Fitting an antibody to the loops of a DUF192 protein

A site that mixes aromatic rings with lysine and arginine poses two chemical problems at once: a binder must cover nonpolar surface while leaving the nearby charges either paired or in water. The loops of the DUF192 domain-containing protein from a Candidatus Pacearchaeota archaeon present such a site to an antibody Fv. All structures and binding effects described here are computed rather than measured.

Target sequence: MVIFKFRHKSAEFSLNVFECKTILQKASGLMFRRKSGSLLFHFKKYTREPIHSFFCVPFLAIWFCDEKIVDFRYVKPWQLSVRSRKKFNKLLEIPNTDEKFAFFLDKFRKI

Starting Fv: VH: EVQLLESGGGLVQPGGSLRLSCAASGFTFSKYPMAWVRQAPGKGLEWVSLLSNDGDIPYYADSVKGRFTISRDNSKNTLFLQMNRLRVEDTAVYFCVRLNTELEGTLDLWGRGTLVTVSS VL: DIQMTQSPSTLSASVGDRVTMTCRASQTILNNLAWYQQKPGKAPKLLIYQASTLQSGIPSRFSGSGSGTEFTLTISSLQPDDVATYYCQQNYGSLTFGLGTKVEIK

Computed backbone of the complex, before any changes:
Amino acid sequence: MVIFKFRHKSAEFSLNVFECKTILQKASGLMFRRKSGSLLFHFKKYTREPIHSFFCVPFLAIWFCDEKIVDFRYVKPWQLSVRSRKKFNKLLEIPNTDEKFAFFLDKFRKI
Amino acid sequence: EVQLLESGGGLVQPGGSLRLSCAASGFTFSKYPMAWVRQAPGKGLEWVSLLSNDGDIPYYADSVKGRFTISRDNSKNTLFLQMNRLRVEDTAVYFCVRLNTELEGTLDLWGRGTLVTVSS
Amino acid sequence: DIQMTQSPSTLSASVGDRVTMTCRASQTILNNLAWYQQKPGKAPKLLIYQASTLQSGIPSRFSGSGSGTEFTLTISSLQPDDVATYYCQQNYGSLTFGLGTKVEIK
């Protein structure tokens, strides 16, 4: 696990994440994980590929294009297609099992 | 009307194979993830497998991983379950079920079920 | 994994009685609980989802309540048509059914 730092609305944030190099094939990395910390996915190319949330706990998805947040969404379980409005090359998934979840959910209020 | 109809159940010896089919009608089949849920005689319900609406992503309960294969043909509105290396513990009524993501991932449409009996 | 415990296993009541049954999760599932009715020889039918939301076409005598780990299904006035086994099911990170509560008429 590493500390991931990012900015939103002139504020800086940090979060312990597990970095993942494997590209998601339409599936969230949180599947069947009831006690998971936050996951950070890196993509080699800019993409708008969706994910689904089958078998997931609720999570906050934050999409990045390089260092900039391009979209974020509270993701309910059992959603077919969860998609960023813009192309991204990083995806941060903050599950409700991460102790920082409530803090980040309050800072990113959009559904 | 809106319905699911299973077929392909029967009597088979342990180690044998069966292929279940489920015909869907009255709704847009390709919009919905589909599942198999089973019920052993006199027992409760157990989910077995789930398949995404496009057929690309299967999920299995641990008890059936490596033995069962879920698939679908959206052009024929049909869901399948290939069951290999069957065990006595697989004896159950198998229900074809629709998962409705607009109803928070609940199982809102069930078929009549087809009986699979695994007995020597 | 999340264990779902239903009680009682069998419930016997008279027509017109208020009937209450419970479902308990081994850890919090928030409101991610559904209730199903299965009449003898029939397939299950969805009654309630999200703990308390009544499915379309289900009689208003059925209601659900609870959150977290404890949930209740209530039939306000038991009818003969309500003879069935009732299953709860969690869909929070996985899928698990309870063992059911069988409802009978005295």

Numbering is sequential along each chain. Antibody residues are marked heavy or light, and unmarked residues belong to the target. Each round mutates the reference, the best design so far, beginning with the starting Fv.

In round 1, as long as heavy Asn53→Ile/light Asn91→Trp is included, the binder is predicted to fall far short of the reference. Heavy Asn53 normally rests against Leu80, while light Asn91 touches Trp78 and makes a backbone hydrogen bond with it. A bulky indole may crowd Trp78, but the variant yields no reliable structure to confirm this.

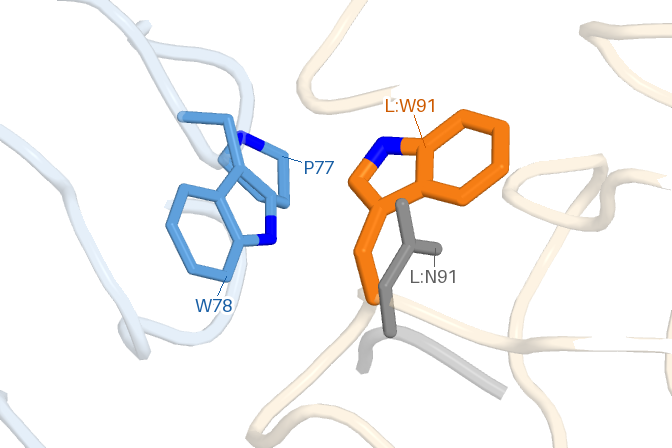
Light Asn91→Trp beside Pro77 and Trp78, with the old side chain gray, the new one orange and target residues blue. In every panel, a dashed line is a polar contact in that particular model; a bond that most other predictions lack is treated as absent in the text.

Round 2's heavy Glu104→Val/light Gln27→His variant is expected to bind less strongly. Heavy Glu104 forms a salt bridge with Lys76, whereas light Gln27 only grazes Arg34. The new binding arrangement is uncertain, but valine cannot pair with lysine, which makes the missing charge the likelier cause.

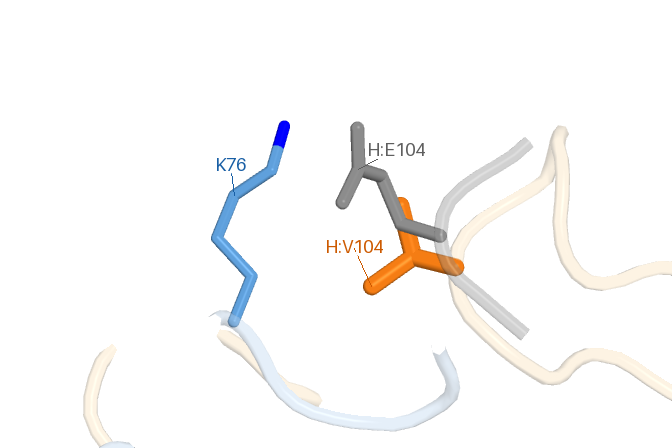
Heavy Glu104→Val beside Lys76.

With heavy Glu104→Arg/light Gly93→Lys in round 3, the modelled binder holds the target far less firmly and cannot be placed with confidence. Repulsion is a plausible reason: arginine puts a positive charge opposite Lys76, and lysine adds another near Arg33 and Arg34, where glycine merely skims the surface.

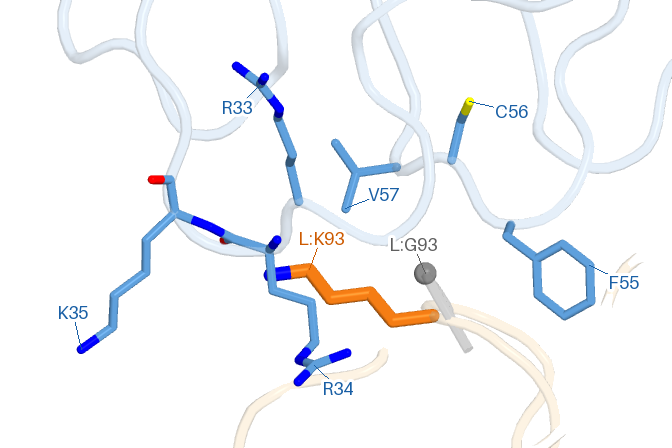
Light Gly93→Lys overlaid on the reference pose, near Arg33, Arg34, Lys35 and Phe55.

In round 4, a binder carrying heavy Leu50→Phe/heavy Thr101→Leu is predicted to track the reference closely. The phenylalanine keeps the contact with Phe55, the leucine keeps Trp78 and Leu80, and both reach Phe54. Heavy Tyr59 gains Phe32 but loses its hydrogen bond to His52, and heavy Pro33 leaves Phe54 and Leu80. Gains and losses appear to cancel, and the reference stands.

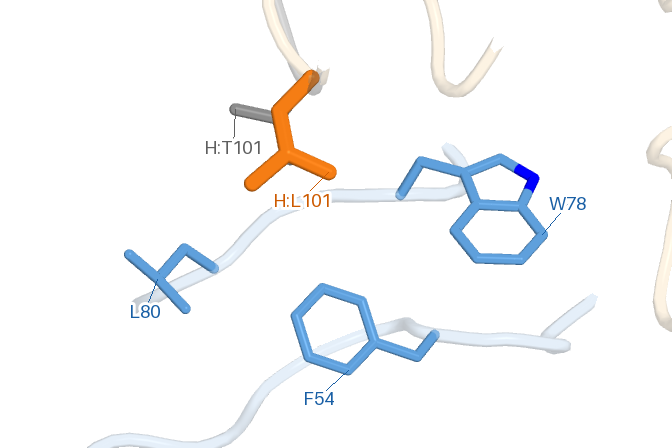
Heavy Thr101→Leu among Phe54, Trp78 and Leu80.

The heavy Leu50→Asp/heavy Leu99→Thr variant of round 5 is expected to bind much less strongly. The two leucines cover Phe55 and Trp78, respectively. No dependable complex emerges, but shorter, polar side chains should cover these rings poorly, and burying a carboxylate is costly.

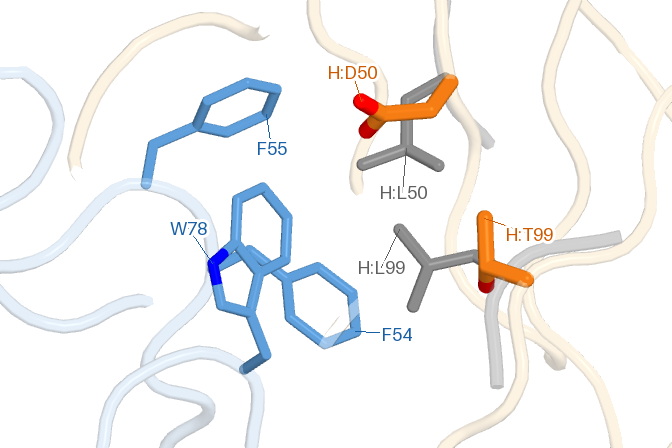
Heavy Leu50→Asp/heavy Leu99→Thr overlaid on the reference pose, with Phe54, Phe55 and Trp78.

With heavy Asp56→Ser/light Leu95→Met in round 6, the computed grip is about as firm as before. Serine gives up a salt bridge to Lys26, although heavy Asp54 still supplies one. Methionine retains Phe55 and Trp78, while Phe32 gains a contact with heavy Trp47 and a backbone hydrogen bond with light Gly93. The lost bridge may be dispensable or simply offset. Neither mutation is kept.

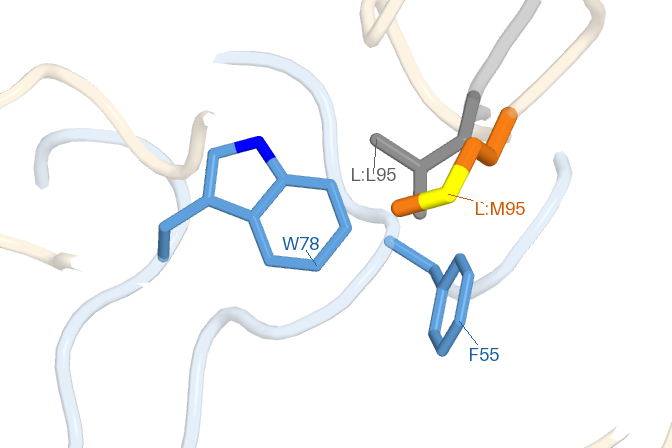
Light Leu95→Met beside Phe55 and Trp78.

In round 7, as long as light Gly93→Met/light Leu95→Tyr is present, the binder is predicted to underperform the reference. The glycine lies close to Phe55, Cys56 and Val57, and the leucine fits against Phe55 and Trp78. Two larger residues may overfill this space, though their placement is unresolved.

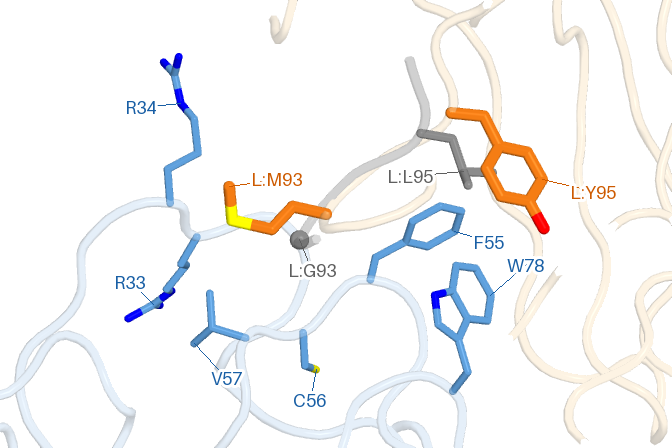
Light Gly93→Met/light Leu95→Tyr near Arg34, Phe55, Val57 and Trp78.

Round 8's heavy Tyr59→Leu/heavy Glu104→Tyr variant is expected to bind far more weakly, and it has no convincing pose. Heavy Tyr59 lies against Met31, His52, Phe54 and Phe55 and hydrogen-bonds to His52. Leucine offers neither ring nor hydroxyl, while the second mutation removes the acid facing Lys76. Either loss could be responsible.

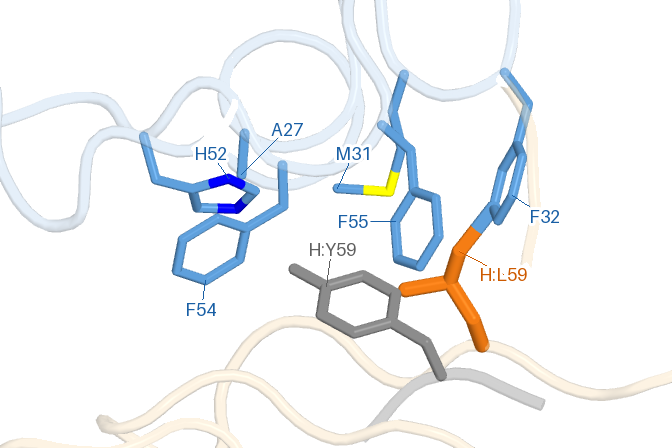
Heavy Tyr59→Leu among Met31, His52, Phe54 and Phe55.

With heavy Pro33→Ala/heavy Ser52→Leu in round 9, the modelled binder holds the target more firmly. Where serine only brushes Phe54, leucine meets His52, Phe54 and Leu80. Alanine keeps Phe54 but relinquishes Leu80, perhaps making room for the leucine. Heavy Leu50 and heavy Leu99 also reach Phe54 as heavy Tyr59 leaves it, and light Tyr92 gains a backbone hydrogen bond with Arg34. Fuller burial of Phe54 probably contributes. This variant becomes the reference.

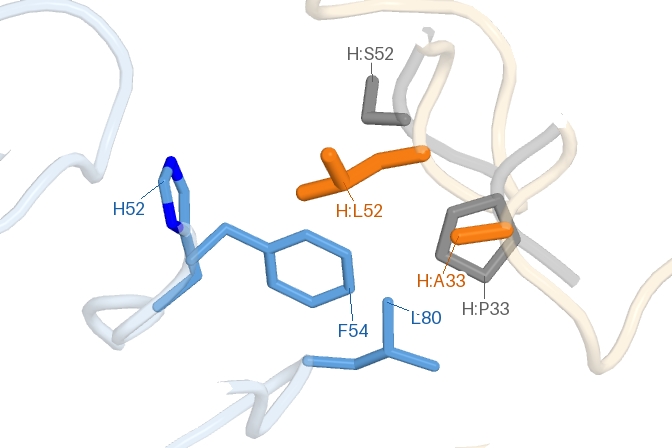
Heavy Pro33→Ala/heavy Ser52→Leu beside His52, Phe54 and Leu80.

In round 10, a binder carrying heavy Leu50→Arg/heavy Leu99→Ile is predicted to trail the reference by a wide margin. Between them, these leucines now cover Phe54, Phe55 and Trp78. Arginine would bring charge among the rings, and isoleucine's different branching could disturb the fit. Without a trustworthy structure, both explanations remain open.

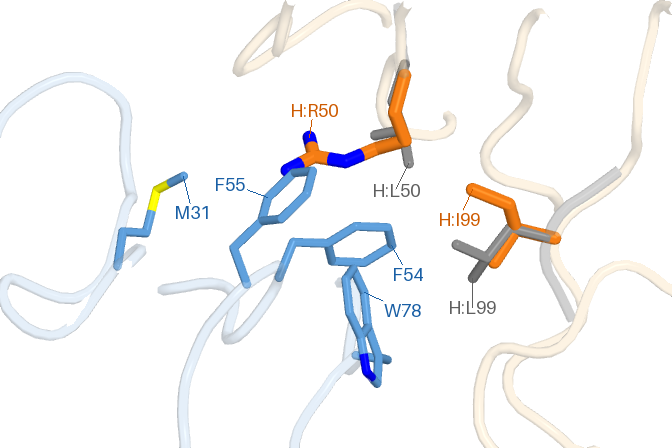
Heavy Leu50→Arg/heavy Leu99→Ile overlaid on the reference pose, with Met31, Phe54, Phe55 and Trp78.

The light Gly93→Val/light Ser94→Thr variant of round 11 is expected to bind more strongly. Valine turns glancing contact into packing against Phe32, Arg33 and Arg34, while threonine preserves serine's hydrogen bond to Arg34. Heavy Tyr59 picks up Phe32, although light Leu95 loses Phe55. Compact, uncharged valine may suit this space better than the longer lysine and methionine tried earlier. Both mutations enter the reference.

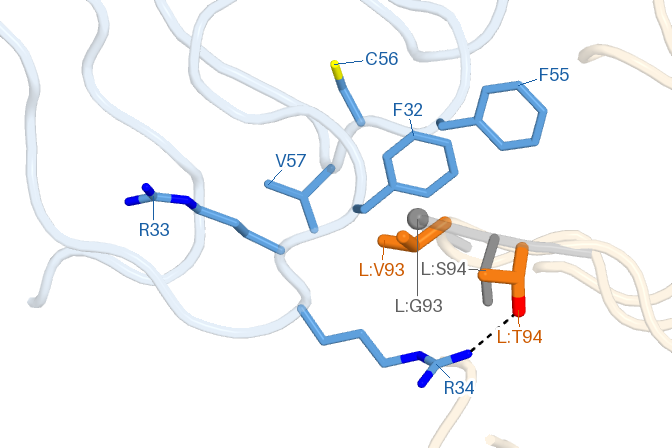
Light Gly93→Val/light Ser94→Thr near Phe32, Arg33, Arg34 and Phe55.

With heavy Leu107→Phe/light Leu95→Met in round 12, the computed grip is firmer. Flexible methionine keeps Trp78 and recovers Phe55, which light Val93 now touches too. Neither residue at heavy 107 makes lasting contact with the target, so any effect there is presumably indirect. Methionine cannot take sole credit, particularly as it belongs to the neutral pair of round 6. Both mutations are carried forward.

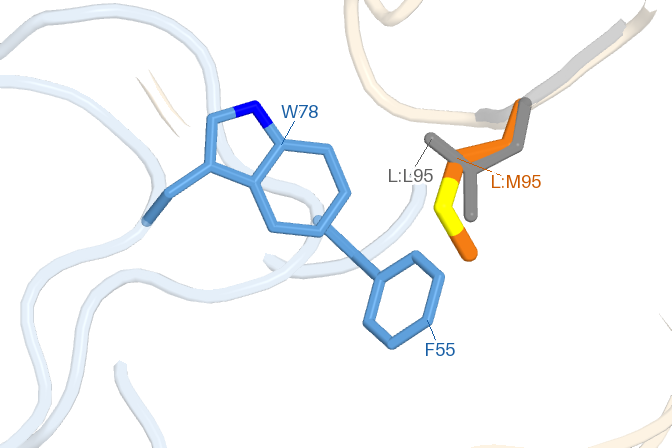
Light Leu95→Met with Phe55 and Trp78.

In round 13, as long as light Val93→Gly/light Met95→Leu is included, the binder is predicted to fall far below the reference. Leucine still reaches Phe55 and Trp78, but glycine cannot reproduce valine's packing against Phe32, Arg34 and Phe55. Light Tyr92 also releases Arg34 and instead hydrogen-bonds to Asn96. These changes suggest that valine helps seat its whole loop.

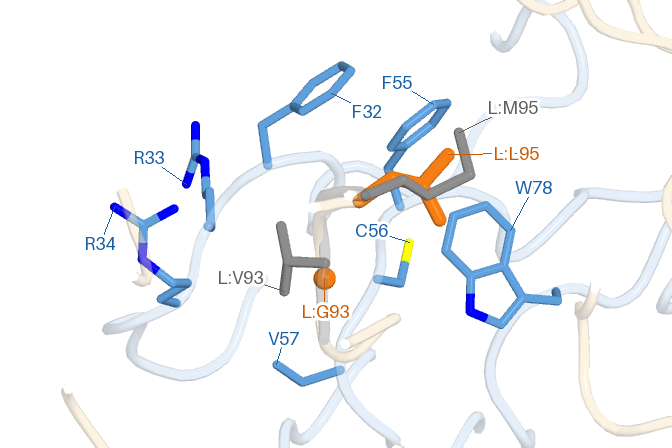
Light Val93→Gly/light Met95→Leu near Phe32, Arg34, Phe55 and Trp78.

Round 14's heavy Thr101→His/light Thr94→Ala variant is expected to bind less strongly. Histidine keeps Leu80 and makes a backbone hydrogen bond with Gln79, but forfeits packing against Trp78 and Gln79. Alanine lacks the hydroxyl that bonds to Arg34. New contacts from light Val93 to Cys56 and Val57 apparently do not compensate.

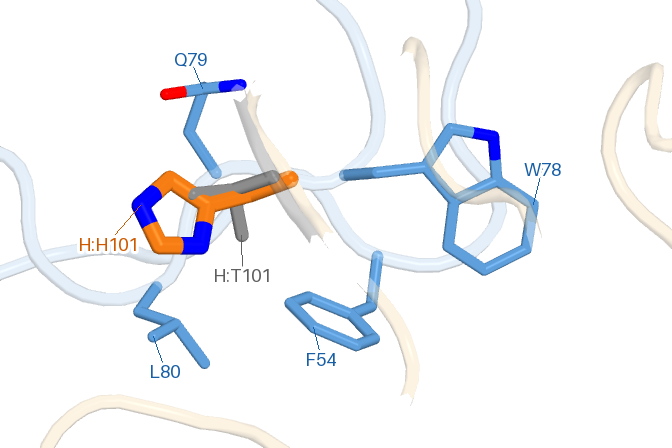
Heavy Thr101→His among Phe54, Trp78, Gln79 and Leu80.

With heavy Asp56→Gly/light Val93→Gly in round 15, the modelled binder holds the target less firmly. One salt bridge to Lys26 disappears along with the valine's packing. Light Asp1 also loses a salt bridge to Arg34, and heavy Thr101 leaves Trp78 and Gln79. Since round 6 tolerates the loss of heavy Asp56, the missing valine is the stronger suspect, although glycine could also loosen the heavy loop.

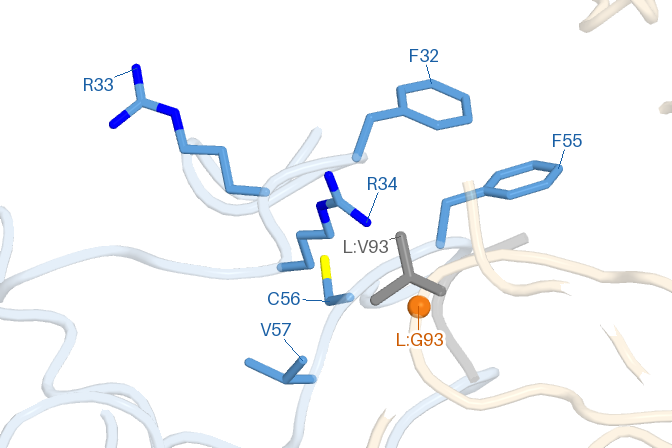
Light Val93→Gly near Phe32, Arg34 and Phe55.

The best design is therefore that of round 12, predicted to bind far more strongly than the starting Fv. It combines heavy Pro33→Ala/Ser52→Leu/Leu107→Phe with light Gly93→Val/Ser94→Thr/Leu95→Met, and its interface is modelled with moderate confidence.

Final Fv: VH: EVQLLESGGGLVQPGGSLRLSCAASGFTFSKYAMAWVRQAPGKGLEWVSLLLNDGDIPYYADSVKGRFTISRDNSKNTLFLQMNRLRVEDTAVYFCVRLNTELEGTFDLWGRGTLVTVSS VL: DIQMTQSPSTLSASVGDRVTMTCRASQTILNNLAWYQQKPGKAPKLLIYQASTLQSGIPSRFSGSGSGTEFTLTISSLQPDDVATYYCQQNYVTMTFGLGTKVEIK

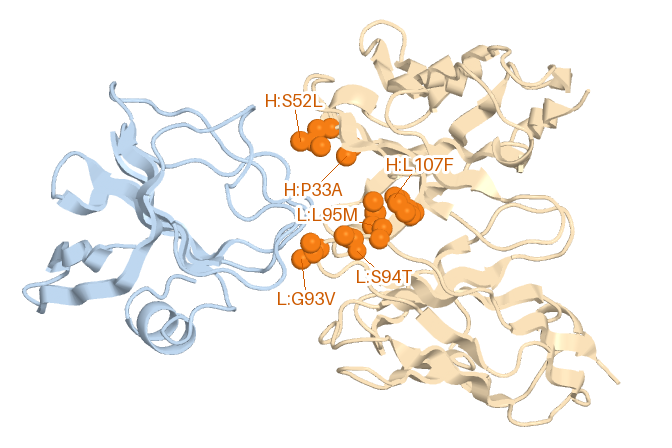
The final complex, with the target pale blue, the binder pale orange and side chains that differ from the start as orange spheres.

The predictions favor nonpolar cover for Phe54, Phe55, Trp78 and Leu80: leucines at heavy 50, 52 and 99, a small alanine at heavy 33, and methionine at light 95. Against Phe32 and Arg34, they favor compact valine at light 93 and a hydroxyl at light 94. They also support keeping heavy Tyr59 at His52, light Asn91 and heavy Thr101 at Trp78, and an acid at heavy 104 opposite Lys76. They disfavor charge at heavy 50, positive residues facing the basic loops, a bulky ring at light 91 or 95, and a return to glycine at light 93. Because the mutations come in pairs, each preference for a single position remains an inference.